The target is a histone acetyltransferase Rv0428c-like SH3 domain-containing protein from Nocardiaceae, possibly just one domain of it.

Target sequence: MTSREPGPPVIGGRVVVRYRLPPGGSHPLTDVIGTLEQLEPTVVIRTADDRVVEIERADIVRLKALGPKPVRRSDGRVR

Starting nanobody, numbered sequentially: QVQLQESGGGLEQAGDSLRLSCAASGLTVNNHGMGWFRQAPGKEREFVAYILKGTSTAYYTNSVKGRFTISRDNAKNTVYLQMNSLKPEDTAVYYCARRKRGGYPNEVSAVDYWGQGTQVTVSS

Folding the sequences together gives this model.
Amino acid sequence: MTSREPGPPVIGGRVVVRYRLPPGGSHPLTDVIGTLEQLEPTVVIRTADDRVVEIERADIVRLKALGPKPVRRSDGRVR
Amino acid sequence: QVQLQESGGGLEQAGDSLRLSCAASGLTVNNHGMGWFRQAPGKEREFVAYILKGTSTAYYTNSVKGRFTISRDNAKNTVYLQMNSLKPEDTAVYYCARRKRGGYPNEVSAVDYWGQGTQVTVSS
């Protein structure tokens, strides 16, 4: 399906990653949104709060490009 | 058996440099994300630096950016922390760590093996 605006994930692009967590935790999966910094040998995401997540490729359920983060100042501004 | 053995700690003056080493056995340091954490007296253990599996790419807590450098030497199976421009607030026991998969590298819960620690003391 190619009707969506974002293309494939690219380094420097904003992405969402769904990945498996280690067994024994409260959740089997989680999502992270951020800037894609690396695809090999592991996937690396830098979050908006400047934290880094390193994810084994085998743990990834979904990796999807997002559009640029919207920039909002004082909501609803129009011309 | 996995072992992480830190060395190189000591007593320094503010502004000095010091390099910590973490010699590993029972694992190949390039095959894991590796990090340094520190614990000051009366405080929780906190993240300092992390080096990605299989690369030279590294991440740092804000208070050490530009002063500390994590690296690895694959031939010696050793991880280093070069600490420049030391400050009294860098005083702590420094721990080498291997990250388990998943989670954030800067979280204690993301560590599956710790070294014994090496003391760094910085006087003003």

All structures and binding effects here are a model's predictions, plausible but unmeasured.

## Trial 1

How does the nanobody fare with isoleucine in place of Arg99, phenylalanine in place of Tyr104 and isoleucine in place of Pro105, all in CDR3?

It ranks far better and becomes the reference, carrying all three swaps forward. Position 99 gives up its salt bridge to target Glu54. Phe104, however, extends its packing beyond target Arg51 and Val53 to Val32, Thr47 and Val52. Ile105, which has the backbone NH that proline lacks, forms a backbone hydrogen bond with target Val52, and binder Asn106 reaches the backbone of target Asp50. A closer fit along this strand may explain the gain, though no swap is isolated.

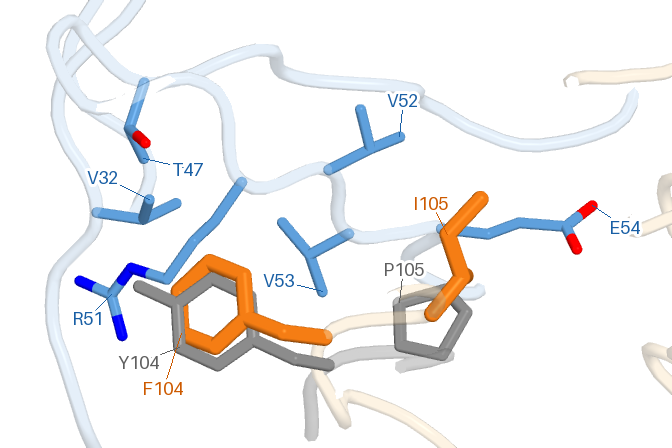
Phe104 and Ile105 with target Val32, Thr47 and Arg51 through Glu54, showing old side chains in gray, new ones in orange and the target in blue. The close-ups each come from a single predicted structure, whose polar contacts are dashed; the text goes by what most predictions agree on, which may be fewer bonds.

## Trial 2

What does aspartate in place of Asn31 do in CDR1?

The ranking is about the same, so the reference stays. Neither residue steadily touches the target, which probably leaves the added charge with little to affect.

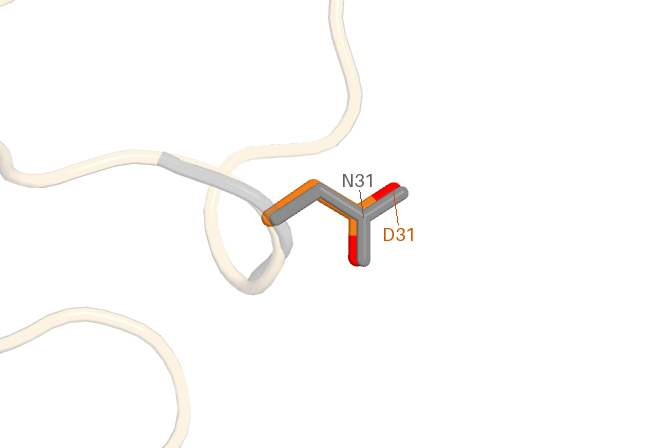
Aspartate in place of Asn31, with no target residue close enough to draw.

## Trial 3

What happens with arginine in place of Tyr50 in CDR2?

The calculation strongly disfavors it. Tyrosine both hydrogen-bonds to target Glu54 and lies against it, whereas arginine offers only a salt bridge. Binder Leu52 also loses target Val44, and Phe104 loses target Val32. Charge pairing seems a poor substitute for the ring's fit.

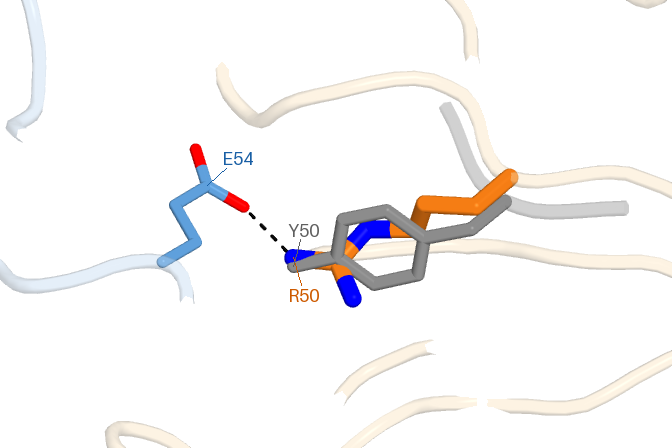
Arginine in place of Tyr50, beside target Glu54.

## Trial 4

How does alanine in place of Gly102 in CDR3 compare?

It ranks far worse. Glycine's backbone hydrogen bond to target Tyr19 gives way to simple packing, and binder Phe104 loses target Thr47. The loop may need a conformation or a close approach that even a methyl group hinders.

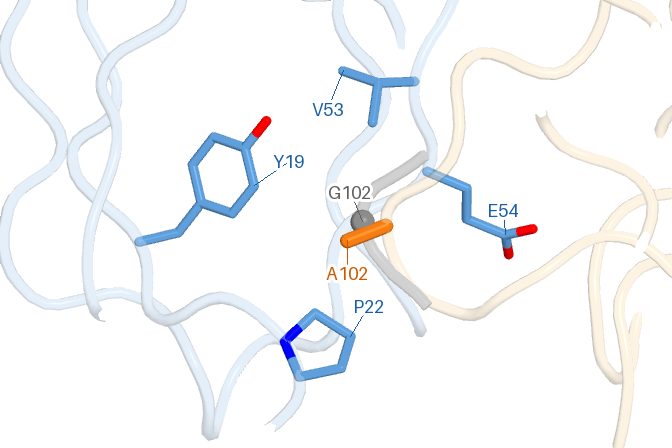
Alanine in place of Gly102, with target Tyr19, Pro22, Val53 and Glu54.

## Trial 5

What follows from methionine in place of Tyr50, leucine in place of Gly102 and isoleucine in place of Phe104?

This set is strongly disfavored. Met50 has no steady contact, Leu102 trades the bond to target Tyr19 for packing on Ile55 and Glu56, and Ile104 keeps only target Arg51. New CDR3 contacts with target Glu54 apparently cannot compensate, and the blame cannot be divided among the swaps.

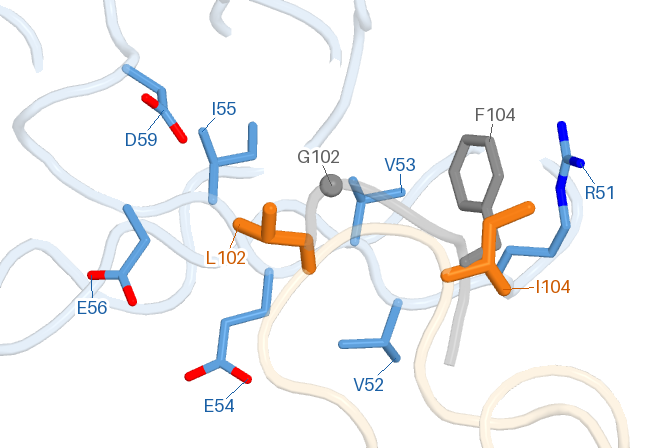
Ile104 and Leu102 with target Arg51 through Glu56 and Asp59.

## Trial 6

What comes of asparagine in place of His32 in CDR1?

The design ranks better and becomes the reference. Neither side chain has a steady target contact. Binder Lys53 shifts its packing from target Glu56 to Glu54, and binder Glu107 settles against target Arg51. The effect may be indirect, but the contacts do not clearly explain it.

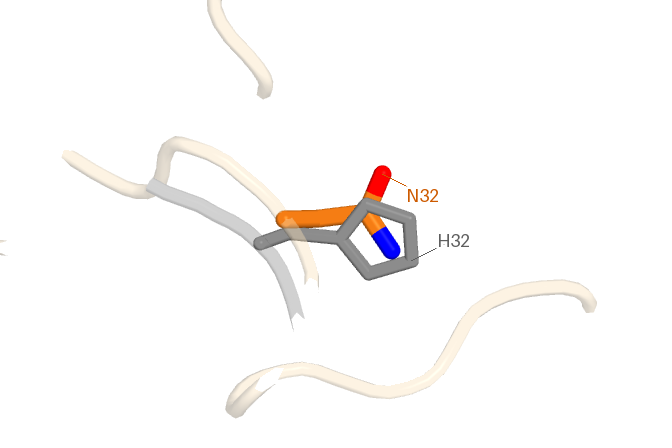
Asparagine in place of His32, with no target residue near enough to show.

## Trial 7

How is histidine in place of Lys53 in CDR2 judged?

The calculation disfavors it. Histidine hydrogen-bonds to target Glu54 and Glu56 and touches Thr42, but lysine's salt bridge to Glu56 is gone. A mostly neutral ring probably suits this acidic patch less than a full positive charge.

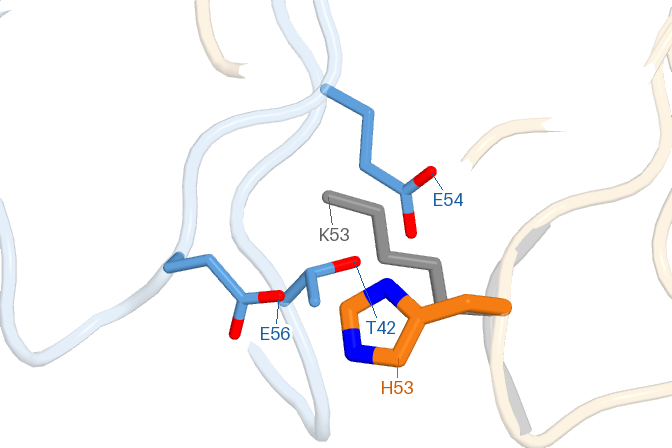
Histidine in place of Lys53, with target Thr42, Glu54 and Glu56.

## Trial 8

What about arginine in place of Lys53, glutamine in place of Asn106 and glycine in place of Ala110?

The ranking holds roughly level, and none is kept. Arg53 forms salt bridges with target Glu54 and Glu56. Gln106 retains the bonds to the backbone of target Asp50 and Val52 while adding packing, and position 110 has no steady contact. Meanwhile binder Tyr59 loses target Arg46 and binder Arg101 loses target Glu56, so gains and losses may cancel.

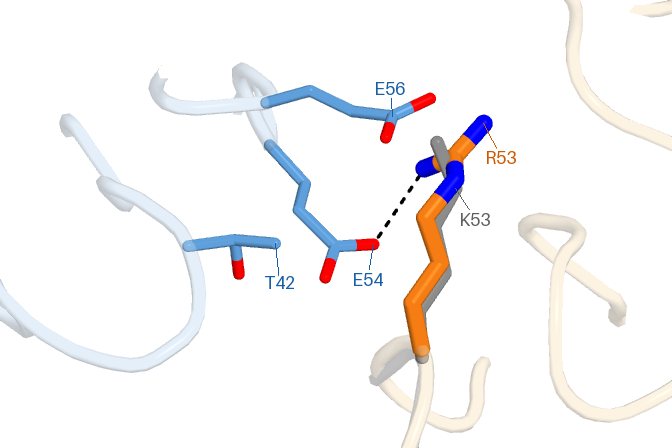
Arginine in place of Lys53, with target Thr42, Glu54 and Glu56.

## Trial 9

Where do asparagine in place of Tyr50, phenylalanine in place of Leu52 and tryptophan in place of Gly102 leave the design?

It ranks far worse. Trp102 spreads over target Tyr19, Leu21, Pro22 and Asp59, and Phe52 adds target Val52. Yet the backbone bond to Tyr19 disappears, Asn50 loses target Glu54, and binder Phe104 slips off target Val32 and Thr47. The added bulk may come at the expense of the existing fit.

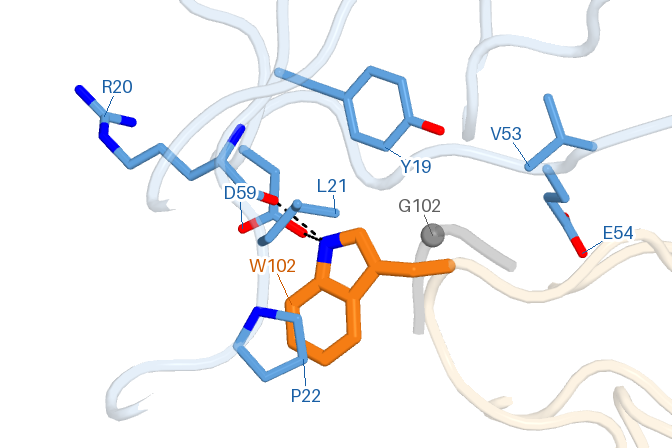
Tryptophan in place of Gly102, with target Tyr19 through Pro22, Val53, Glu54 and Asp59.

## Trial 10

What results from glycine in place of Leu52, arginine in place of Lys53 and leucine in place of Gly102?

The calculation strongly disfavors the combination. Gly52 gives up packing on target Val44 and Glu54, Arg53 only grazes target Glu56, and Leu102 touches target Pro22 instead of bonding to Tyr19. Arginine was tolerated in trial 8, so the other swaps are likelier causes.

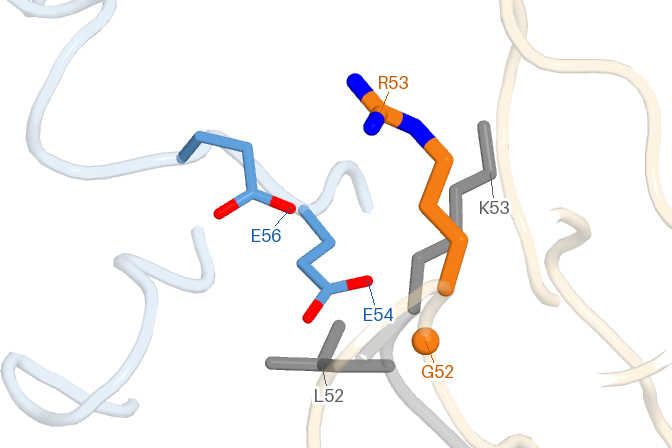
Arg53 and Gly52 near target Glu54 and Glu56, with the old binder laid onto the new pose.

## Trial 11

How does isoleucine in place of Gly102 fare alone?

It ranks far worse. Isoleucine reaches target Pro22, but the bond to Tyr19 is lost, as is the backbone bond from binder Lys53 to target Glu54. Together with the alanine result, this suggests that side chains here disturb the wider interface.

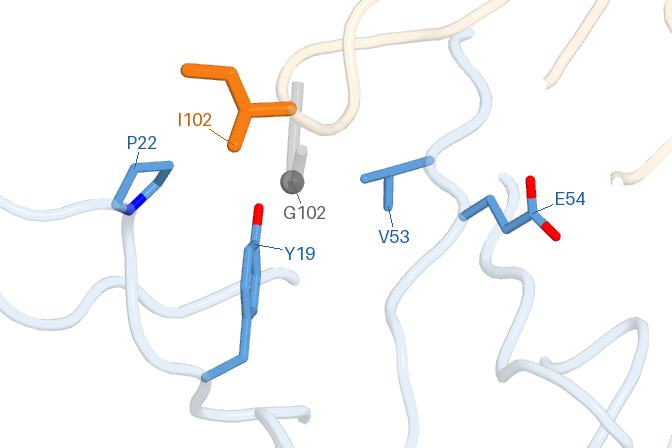
Isoleucine in place of Gly102, with target Tyr19, Pro22, Val53 and Glu54.

## Trial 12

What is the effect of asparagine in place of Ile105?

The swap is disfavored. Backbone pairing with target Val52 survives and gains a side-chain hydrogen bond. However, binder Tyr50 and Lys53 stop packing on target Glu54, and Asn106 loses target Asp50. Isoleucine's nonpolar, strand-favoring side chain may position its neighbors better.

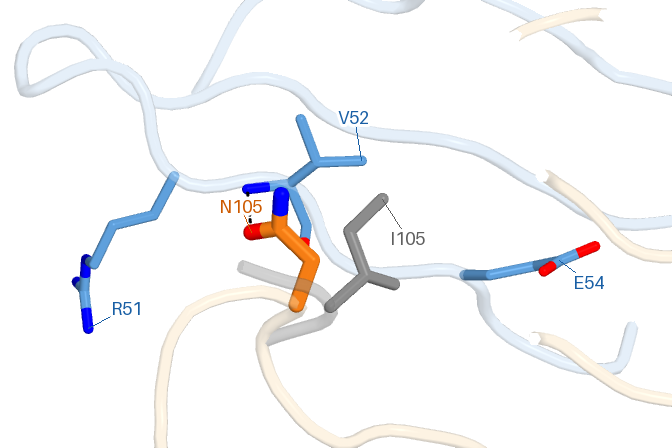
Asparagine in place of Ile105, with target Arg51, Val52 and Glu54.

## Trial 13

How do valine in place of Gly102, valine in place of Gly103 and aspartate in place of Asn106 compare?

Together they rank far worse. Val102 bonds to the backbone of target Glu54 but only packs on Tyr19, and Val103, like glycine, hardly meets the target. Asp106 exchanges its bonds to the target backbone for a salt bridge with Arg51. Losing Gly102 could be enough to explain the result.

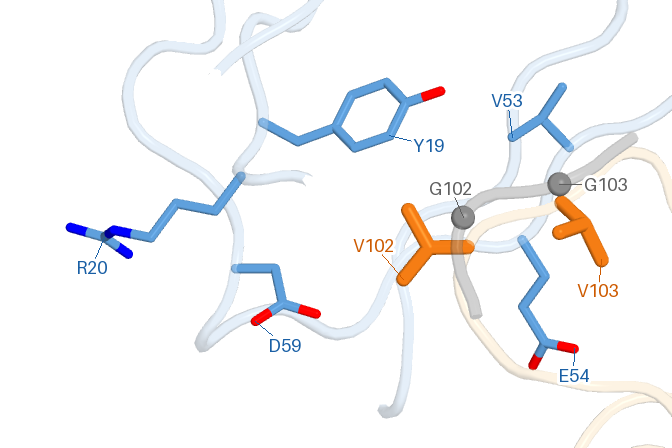
Val102 and Val103 with target Tyr19, Arg20, Val53, Glu54 and Asp59.

## Trial 14

What happens in CDR2 with tryptophan in place of Tyr50, asparagine in place of Leu52 and threonine in place of Tyr59?

The trio is strongly disfavored. Trp50 rests on target Glu54 without tyrosine's hydrogen bond, and Asn52 trades its packing for a bond to target Gln38. The short Thr59 loses target Glu37 and Val44 and merely brushes Arg46 and Val52. Uncovering this surface probably contributes.

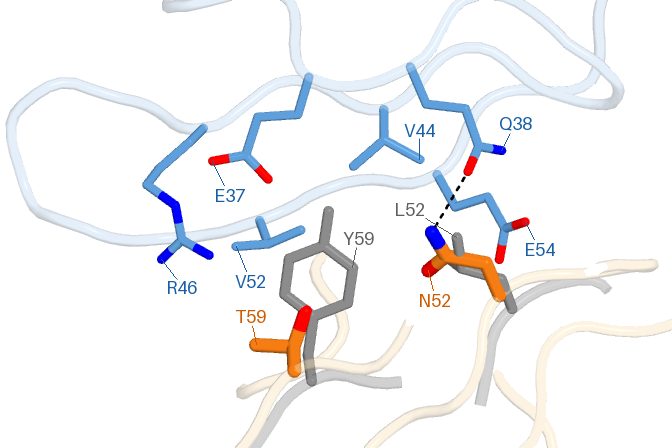
Thr59 and Asn52 with target Glu37, Gln38, Val44, Arg46, Val52 and Glu54.

## Trial 15

What do tyrosine in place of Leu52, leucine in place of Phe104 and lysine in place of Asn106 bring?

The design ranks worse. Tyr52 keeps leucine's partners, and Lys106 gains a salt bridge to target Asp50 while losing the bond to Val52. Leu104 retains only target Arg51, and binder Tyr59 loses target Glu37 and Val44. As in trial 5, an aliphatic residue at 104 covers less than the ring, one plausible cause.

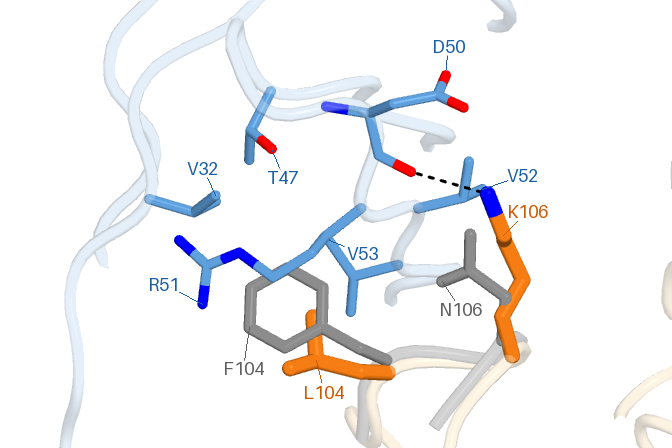
Leu104 and Lys106 with target Val32, Thr47 and Asp50 through Val53.

## Trial 16

How does tyrosine in place of Ile105 rank?

It ranks far worse. Contacts with target Val52 persist, but binder Tyr59 loses its hydrogen bond to target Glu37 and its packing on Arg46. The larger ring may crowd CDR2.

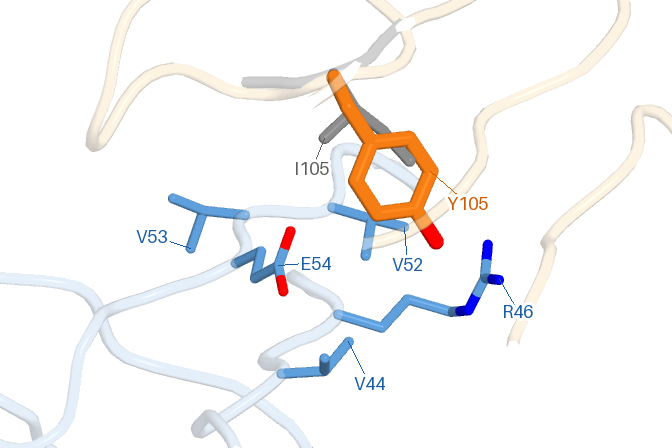
Tyrosine in place of Ile105, with target Val44, Arg46 and Val52 through Glu54.

## Trial 17

What follows from phenylalanine in place of Gly103, glutamine in place of Asn106 and serine in place of Ala110?

The calculation favors this set, which becomes the reference. Where glycine scarcely touched the target, Phe103 lies against Leu21 and Pro22, a nonpolar loop surface suited to a ring. Gln106 keeps its bonds to the target backbone and adds packing on Arg51 and Val52, while Ser110 has no steady contact. Glutamine also appeared in the neutral trial 8, which points toward Phe103 without isolating it.

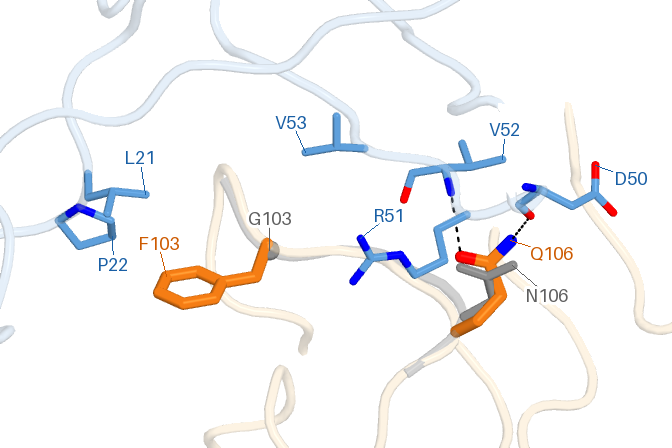
Gln106 and Phe103 with target Leu21, Pro22 and Asp50 through Val53.

## What the predictions favor

The best design overall combines the swaps of trials 1, 6 and 17. It ranks far better than the start, with a confidently predicted interface.

Final sequence: QVQLQESGGGLEQAGDSLRLSCAASGLTVNNNGMGWFRQAPGKEREFVAYILKGTSTAYYTNSVKGRFTISRDNAKNTVYLQMNSLKPEDTAVYYCARIKRGFFIQEVSSVDYWGQGTQVTVSS

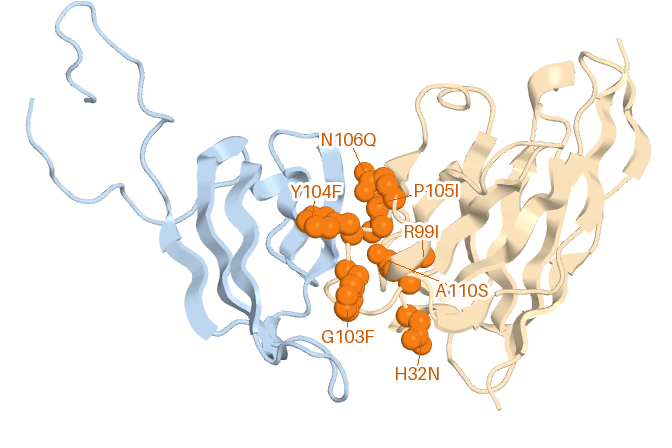
The final complex, with the target pale blue, the binder pale orange and side chains that differ from the start as orange spheres.

The predictions favor a CDR3 that follows the target from Asp50 to Glu54. It has glycine at 102 for backbone bonds to target Tyr19 and Glu54, and phenylalanines at 103 and 104, the first on the target's Leu21 and Pro22 and the second reaching Val32, Thr47 and Val53. Isoleucine at 105 pairs with target Val52, and an amide at 106 bonds to the target backbone. Binder Arg101 and Glu107 complement target Asp59 and Arg51, though neither was varied.

In CDR2, the favored pattern is tyrosine at 50 against target Glu54, a hydrophobic residue at 52 over target Val44, a positive charge at 53 for target Glu56, and tyrosine at 59 reaching target Glu37. Outside the direct contacts, asparagine ranks better than histidine at binder position 32.

The calculation argues against side chains at 102, asparagine or tyrosine at 105 and, less certainly, aliphatic residues at 104. New salt bridges do not appear to repay lost packing or backbone hydrogen bonds.